# Nanobody variants against a DNA polymerase beta domain protein

The target is the DNA polymerase beta domain protein region from Methanomicrobiaceae.

Target sequence: MYQMCRINIEESEGSFESLKLEIKRLAGKIRLRWNVERIILYGSVARGDYNEASDVDLLVVADFKERFHKRPGEIMEMTELPVEAICYTKEEFGEMLKRQNSFVCTILDEGILI

Starting nanobody, numbered sequentially rather than by an antibody scheme: EVQLVESGGRLVRTGGSLRLSCAASGLTLGDYYMSWFRQAPGKEREVVADISLSGSVTWHADFVKGRFTISRDNAKNTVYLQMNSLKPEDTAVYYCARYDPLRPGTPDHWGQGTQVTVSS

The predicted pose of the binder on its target:
């Protein structure tokens, strides 16, 4: 059975502080690997309505050179957190903003810059 | 309804060139990662090339590297595969495929395919 990292919400505010620390640590690792324009936390964790089954949803905009298939896996390997990463280059992100892509707009409206 | 329609496949001689097109309807291609795949008779479908949303990042399989080039024109809602120095081994049905941007590991839509035949 493979291990799946889960957010533990049954513990006190100490569990929330641990989650914030791990997310901050992950952001640091991402910034060491790529030239990052922005990292946005979105979804249930960003809204504060998460549970043990929730993913840590990230949008990462950086100078990725990897095939798009490989980008999320590179980030998942940096952490034990149950991350779901969407990874765009600056050019890709800019084009989606220009076209007002509804998914990207929602992330910008609801997300937390980290 | 989402449709991907490939065109440009035909019979060419060894050493020849072709350009395949994949035109999309019912979607904005610029929002999606795209690939070309091919399937030769009796073989499993295999990825040929990938392209990012803007076209700024591409990948090509080793067996076509230096010969094939994937590109896109998002204003025309079209993805291309330029195929140079064609060999008989390139004979296959070529498909374009779209990926879900949230789950880019497996294509979620395919075209009908276009036949490329390379003669000796």
């Amino acid at each position: 059975m493979y291990q799946m990292c889960r957010i533990n919400i049954e513990e006190s505010e100490g569990s929330f502080e641990s989650l914030k620390l791990e997310i901050k640590r992950l952001a640091g690792k991402i910034r060491l690997r790529w030239n990052v324009e922005r990292i946005i936390l979105y979804g249930s964790v960003a809204r504060g309505d998460y549970n043990e089954a929730s993913d840590v949803d990230l949008l990462v905009v950086a100078d990725f050179k990897e095939r798009f298939h490989k980008r999320p896996g590179e980030i998942m390997e940096m952490t034990e957190l149950p991350v779901e990463a969407i990874c765009y280059t600056k050019e890709e992100f800019g084009e989606m903003l220009k076209r007002q892509n509804s998914f990207v707009c929602t992330i910008l409206d609801e997300g937390i810059l980290i | 309804e989402v449709q991907l329609v490939e065109s440009g496949g035909r019979l060419v001689r060894t050493g020849g060139s072709l350009r395949l097109s994949c035109a999309a309807s019912g979607l904005t291609l610029g929002d999606y990662y795209m690939s070309w795949f091919r399937q030769a008779p009796g073989k499993e479908r295999e990825v040929v090339a990938d392209i990012s949303l803007s076209g700024s990042v591409t990948w090509h399989a080793d067996f076509v590297k230096g010969r094939f080039t994937i590109s896109r024109d998002n204003a025309k809602n079209t993805v291309y595969l330029q195929m140079n120095s064609l060999k008989p081994e390139d004979t296959a049905v070529y498909y374009c495929a779209r990926y879900d941007p949230l789950r880019p590991g497996t294509p979620d839509h395919w075209g009908q395919g276009t036949q490329v035949t390379v003669s000796s």

Every structure and binding outcome here is a computer prediction, not a measurement.

## 1. S35H

What happens when histidine replaces the small S35 in the binder's CDR1?

Prediction: S35H is strongly deleterious. Serine only grazes target F68, and with histidine the binder has no reliable placement. The ring probably needs more room than this position offers. The starting design remains the parent.

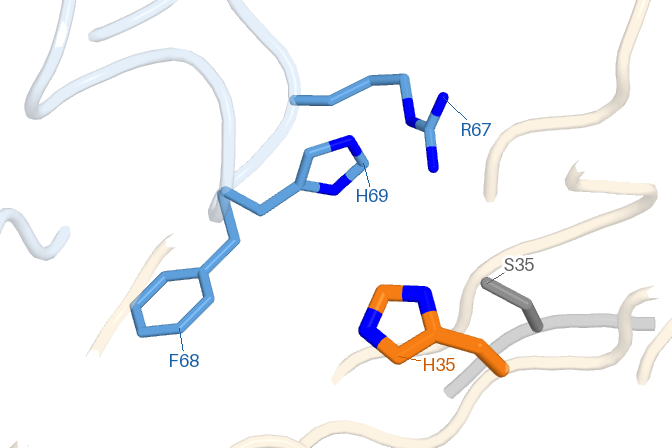
S35H near target R67, F68 and H69, with the old side chain in gray, the new one in orange and target residues in blue. Dashes in these pictures mark polar contacts in a single prediction; the text counts only contacts that most of the models share.

## 2. T28E

Does an acid at CDR1 position 28 make a difference?

Prediction: T28E is neutral, and the parent stays. Threonine brushes target R99. Glutamate could in principle pair with that arginine, but it forms no lasting contact with the target.

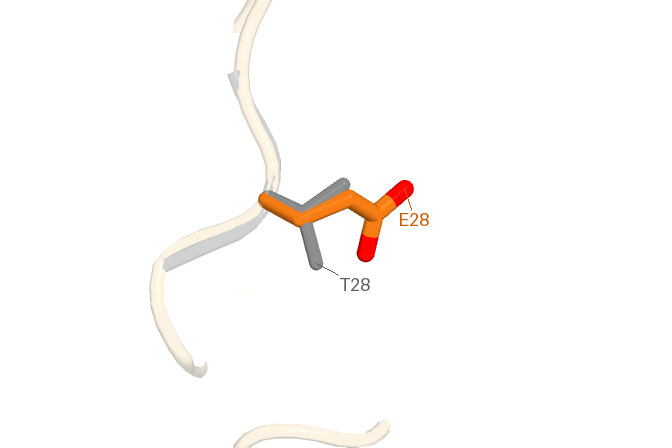
T28E, with the old binder laid onto the new pose and no target residue close enough to draw.

## 3. S52A

How does the binder respond when alanine removes the hydroxyl of S52 in CDR2?

Prediction: The effect is neutral, and S52A is not kept. A hydrogen bond to target E92 gives way to a marginal contact, while binder S56 gains a hydrogen bond to target E91, which may compensate.

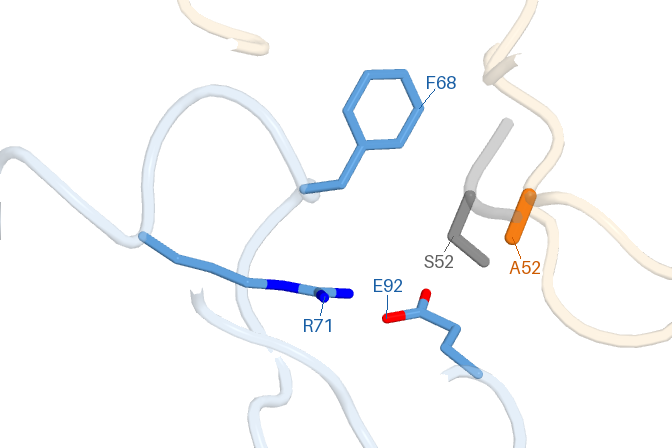
S52A with target F68, R71 and E92.

## 4. Y33I/S52R

What if isoleucine replaces Y33 in CDR1 while arginine takes CDR2 position 52?

Prediction: The pair is strongly deleterious. In the parent, Y33 rests on target F68 and hydrogen-bonds to the backbone of target C87, while S52 bonds to target E92. The variant finds no convincing docked arrangement. Either the missing ring or the bulky arginine could be responsible.

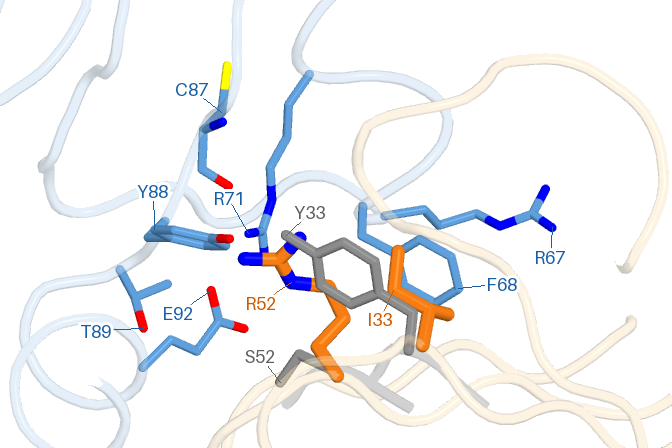
Y33I/S52R laid onto the parent's pose, with target residues including F68, C87 and E92.

## 5. Y33H/S35T

How do two closer replacements in CDR1 fare, histidine for Y33 and threonine for S35?

Prediction: Together they are deleterious. Both original residues touch target F68, S35 only faintly. Although the substitutions preserve a ring and a hydroxyl, the modelled complex becomes uncertain, and their separate effects are unknown.

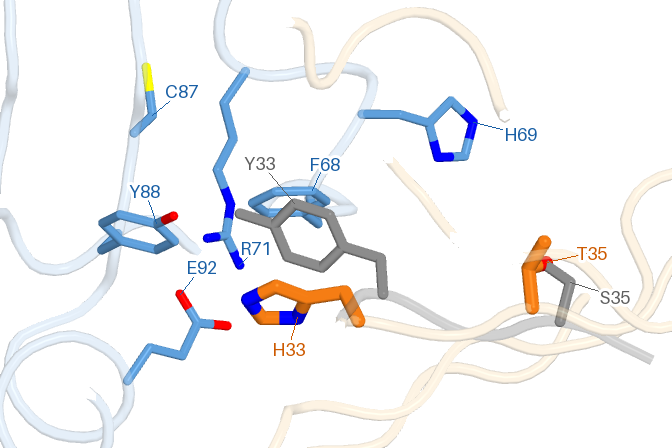
Y33H/S35T with target residues including F68, H69 and C87.

## 6. P104L

What follows from exchanging the rigid P104 in CDR3 for leucine?

Prediction: P104L is beneficial, and this variant becomes the parent. Proline lies against target F68, with a backbone hydrogen bond to target H69. Leucine keeps the F68 contact but loses that bond, and binder Y99 stops packing against target H69.

Elsewhere, binder Y33 gains a hydrogen bond to target E92, binder V57 settles against the same glutamate, and binder S56 gains a backbone hydrogen bond to target E95. Such scattered changes suggest that leucine lets the binder sit better along the helix carrying these acids.

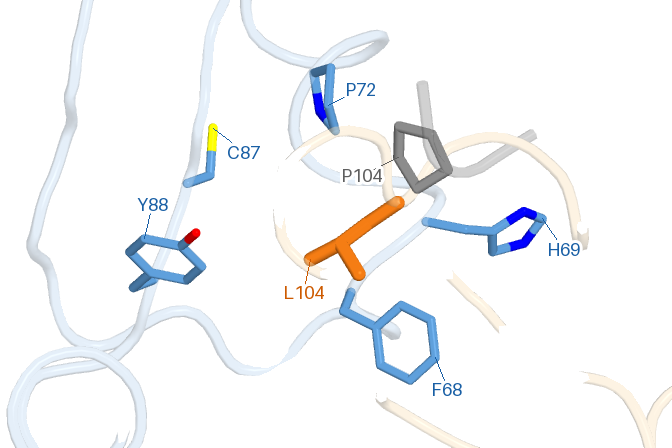
P104L with target F68, H69, P72, C87 and Y88.

## 7. S54K

Does a positive charge at CDR2 position 54 suit the target's acidic helix?

Prediction: S54K is deleterious. Serine contacts target E95 and hydrogen-bonds to it through both backbone and side chain. Lysine retains the packing and backbone bond, but loses the side-chain bond and makes no salt bridge. Binder V57 also leaves target E91, although binder Y99 regains target H69. Opposite charges apparently need suitable geometry as well as proximity.

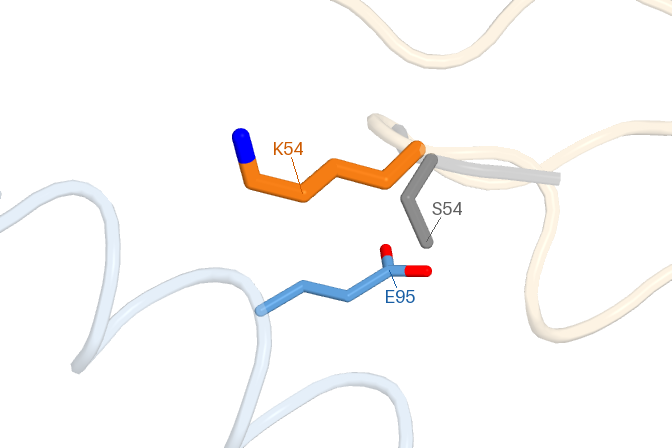
S54K beside target E95.

## 8. S54G/V57S

What do glycine at 54 and serine at 57 do to CDR2?

Prediction: The combination is beneficial, and both substitutions join P104L in the parent. Where valine leans on target E91 and E92, serine touches E92 and hydrogen-bonds to it. Glycine keeps only the backbone bond that S54 makes to target E95.

A backbone bond to E95 appears at binder G55 as one disappears at binder L53. Binder Y33 and S52 also gain packing against target Y88 and E92, respectively. Glycine may ease the turn while serine supplies a donor for a carboxylate, but neither is tested alone.

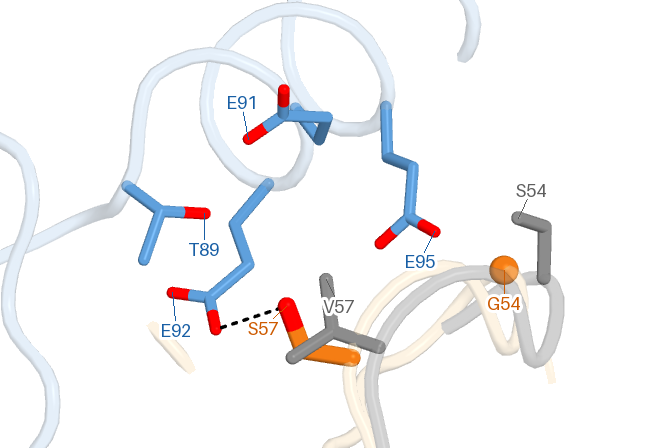
S54G/V57S with target T89, E91, E92 and E95.

## 9. S52K

How does lysine fare at CDR2 position 52, beside the same glutamates?

Prediction: It is strongly deleterious. In this parent, S52 sits against target E92 and hydrogen-bonds to target E95. With lysine, no dependable complex emerges. Since alanine is tolerated in the starting design, crowding is a likelier cause than loss of the hydroxyl, which also fits the variant containing S52R.

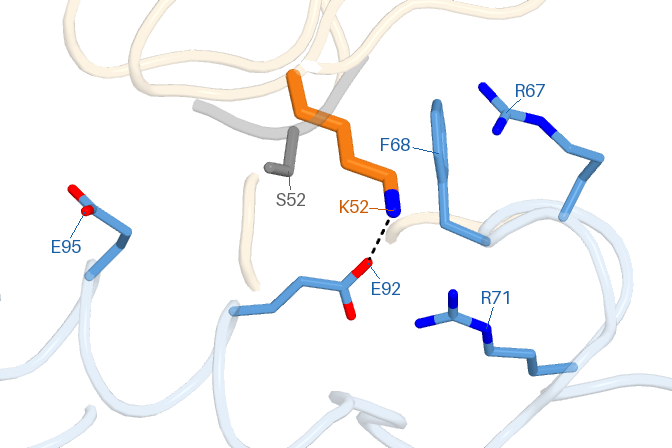
S52K with target residues including F68, E92 and E95.

## 10. S57H

Can histidine stand in for serine at CDR2 position 57?

Prediction: S57H is deleterious. Histidine still rests against target E92 but lacks serine's hydrogen bond to it. Valine also offers only packing here, so a small hydroxyl seems the best match among the three.

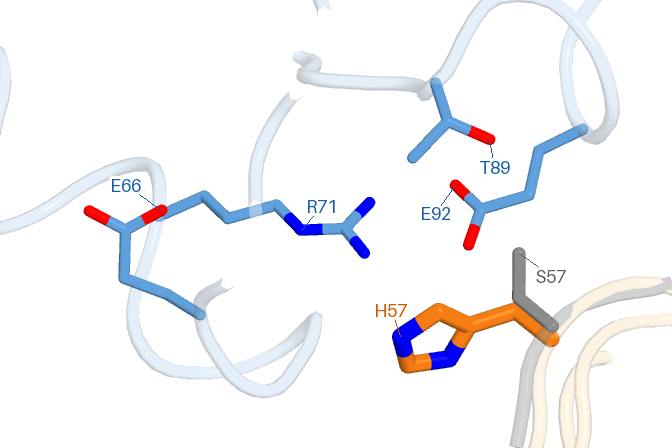
S57H with target E66, R71, T89 and E92.

## 11. S56H

And what does histidine do next door, in place of S56?

Prediction: This substitution is strongly deleterious. Histidine preserves both backbone and side-chain hydrogen bonding to target E95 and adds packing, while binder G55 loses its backbone bond to that residue. The turn may be disturbed, but the contacts do not explain so large a penalty.

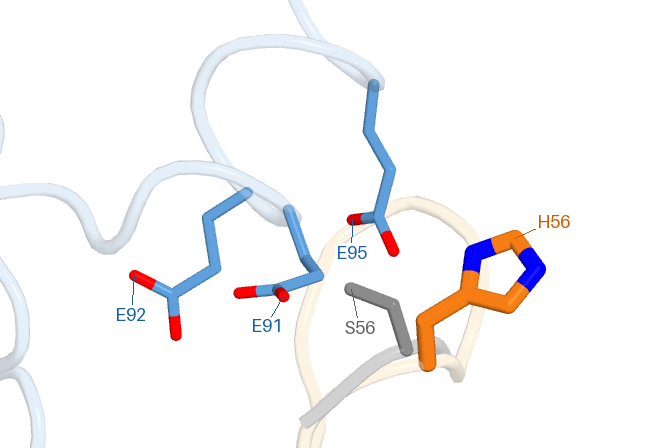
S56H with target E91, E92 and E95.

## 12. D50N

Does it matter if D50 in CDR2 becomes its uncharged counterpart, asparagine?

Prediction: D50N is strongly deleterious. Aspartate lies against target R67 and F68 and forms a salt bridge with the arginine. The variant cannot be placed with confidence. Because asparagine is nearly the same size, the negative charge is probably what counts.

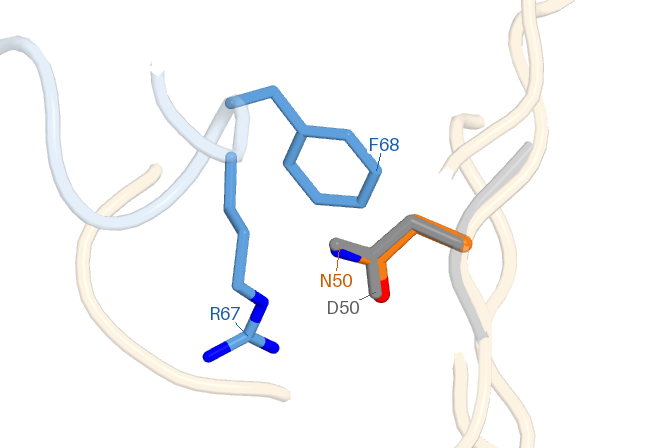
D50N laid onto the parent's pose, with target R67 and F68.

## 13. L104P

Now that CDR2 has changed, what happens if proline returns to CDR3 position 104?

Prediction: The reversal is deleterious, so leucine stays. In this parent it reaches target F68 and Y88, whereas proline touches target F68 and H69. Binder G55 also loses its backbone bond to target E95, again suggesting that position 104 influences how CDR2 sits.

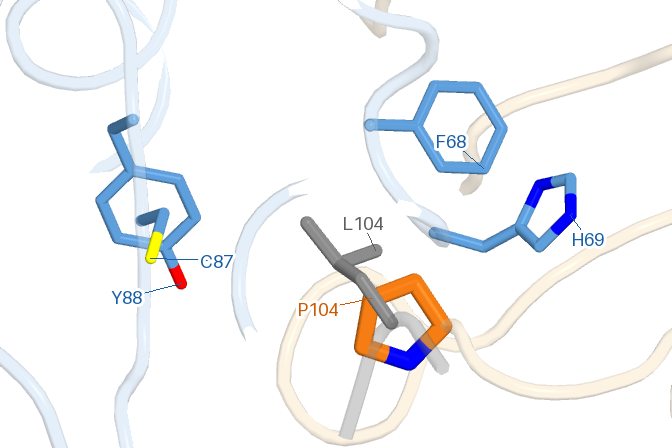
L104P with target F68, H69, C87 and Y88.

## 14. Y33F

What is the effect of phenylalanine at CDR1 position 33, which removes only tyrosine's hydroxyl?

Prediction: Y33F is beneficial and is carried into the parent. The ring still packs against target F68, Y88 and E92, though the hydrogen bond to E92 is gone. Binder L53 regains its backbone bond to target E95, and binder S52 stops packing against target E92. The ring appears to be the useful part, consistent with the poorer variants containing Y33I or Y33H. A hydroxyl may cost more to bury than its bond repays.

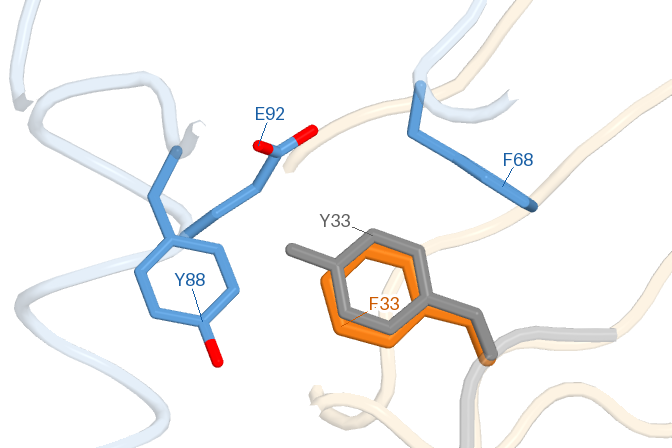
Y33F with target F68, Y88 and E92.

## 15. D50K

What if lysine reverses the charge at CDR2 position 50?

Prediction: The result is strongly deleterious. The acid that pairs with target R67 and touches target F68 is removed, and the binder's placement becomes unreliable. Lysine may repel the arginine, although D50N suggests that losing the negative charge is damaging enough.

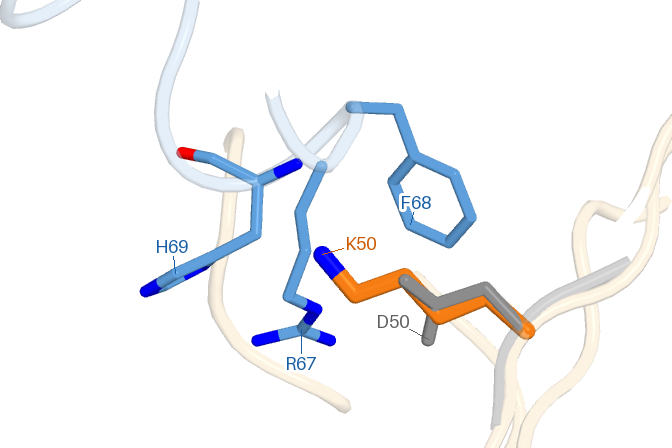
D50K laid onto the parent's pose, with target R67, F68 and H69.

## 16. D50V/L53K

How does CDR2 fare with valine at 50 and lysine at 53?

Prediction: D50V/L53K is strongly deleterious, leaving no trustworthy model of the complex. Valine cannot form the salt bridge to target R67, and lysine replaces a leucine nestled against target E95, M96 and R99. The loss of D50 could account for the whole result, so little can be concluded about L53K.

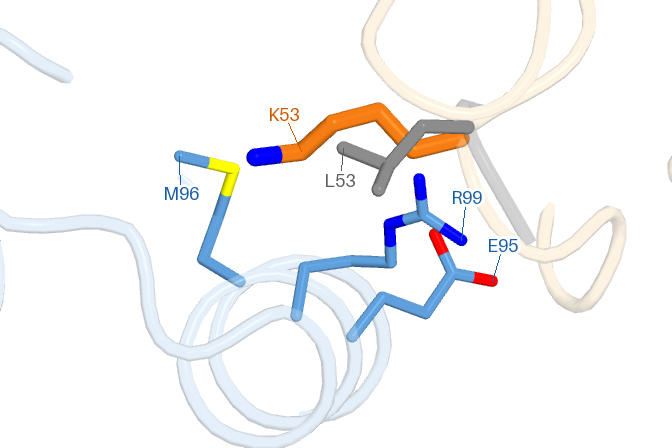
L53K laid onto the parent's pose, with target E95, M96 and R99.

## 17. L104T

Does the smaller, more polar threonine suit CDR3 position 104?

Prediction: L104T is deleterious. Threonine touches target P72 instead of F68 and Y88. Binder Y99 gains contact with target H69, while binder L53 stops packing against target E95. As with proline, the likely shortfall is a side chain unable to span the target's aromatic rings.

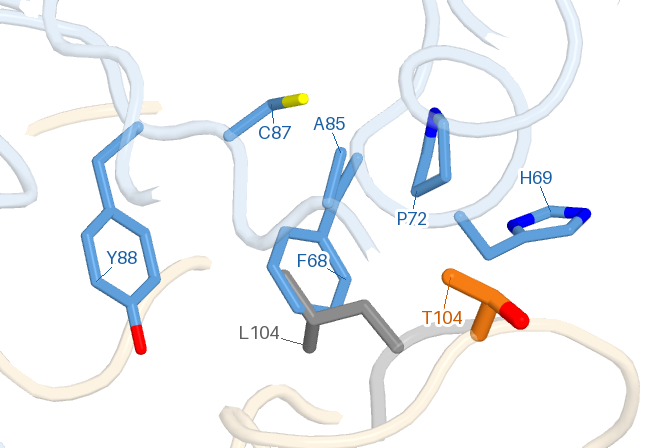
L104T with target residues including F68, H69, P72 and Y88.

## What this target wants from a binder

The best design carries Y33F/S54G/V57S/P104L. It is predicted to bind far better than the start, with moderate confidence in the modelled interface.

Final sequence: EVQLVESGGRLVRTGGSLRLSCAASGLTLGDYFMSWFRQAPGKEREVVADISLGGSSTWHADFVKGRFTISRDNAKNTVYLQMNSLKPEDTAVYYCARYDPLRLGTPDHWGQGTQVTVSS

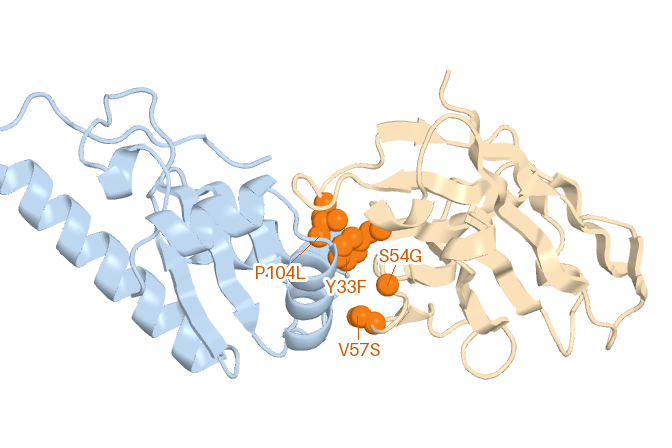
The final complex, with the target in pale blue, the binder in pale orange and the side chains that differ from the start as orange spheres.

The predictions favor hydrophobic cover for target F68 and Y88, supplied by phenylalanine at binder position 33 and leucine at 104. Binder L53 extends the packing to target M96, and binder L102 to target I86 and F103, though neither is varied alone.

They also favor an acid at binder position 50, opposite target R67. Binder D31 makes a similar, untested salt bridge with target R99. Facing target E92 and E95, the preference is for a compact CDR2 turn, with serines at 52, 56 and 57 and glycines at 54 and 55 offering hydroxyl and backbone hydrogen bonds.

The predictions disfavor lysine at binder position 52 or 54 despite the nearby acids, histidine at 35, 56 or 57, proline or threonine at 104, and every tested replacement of D50.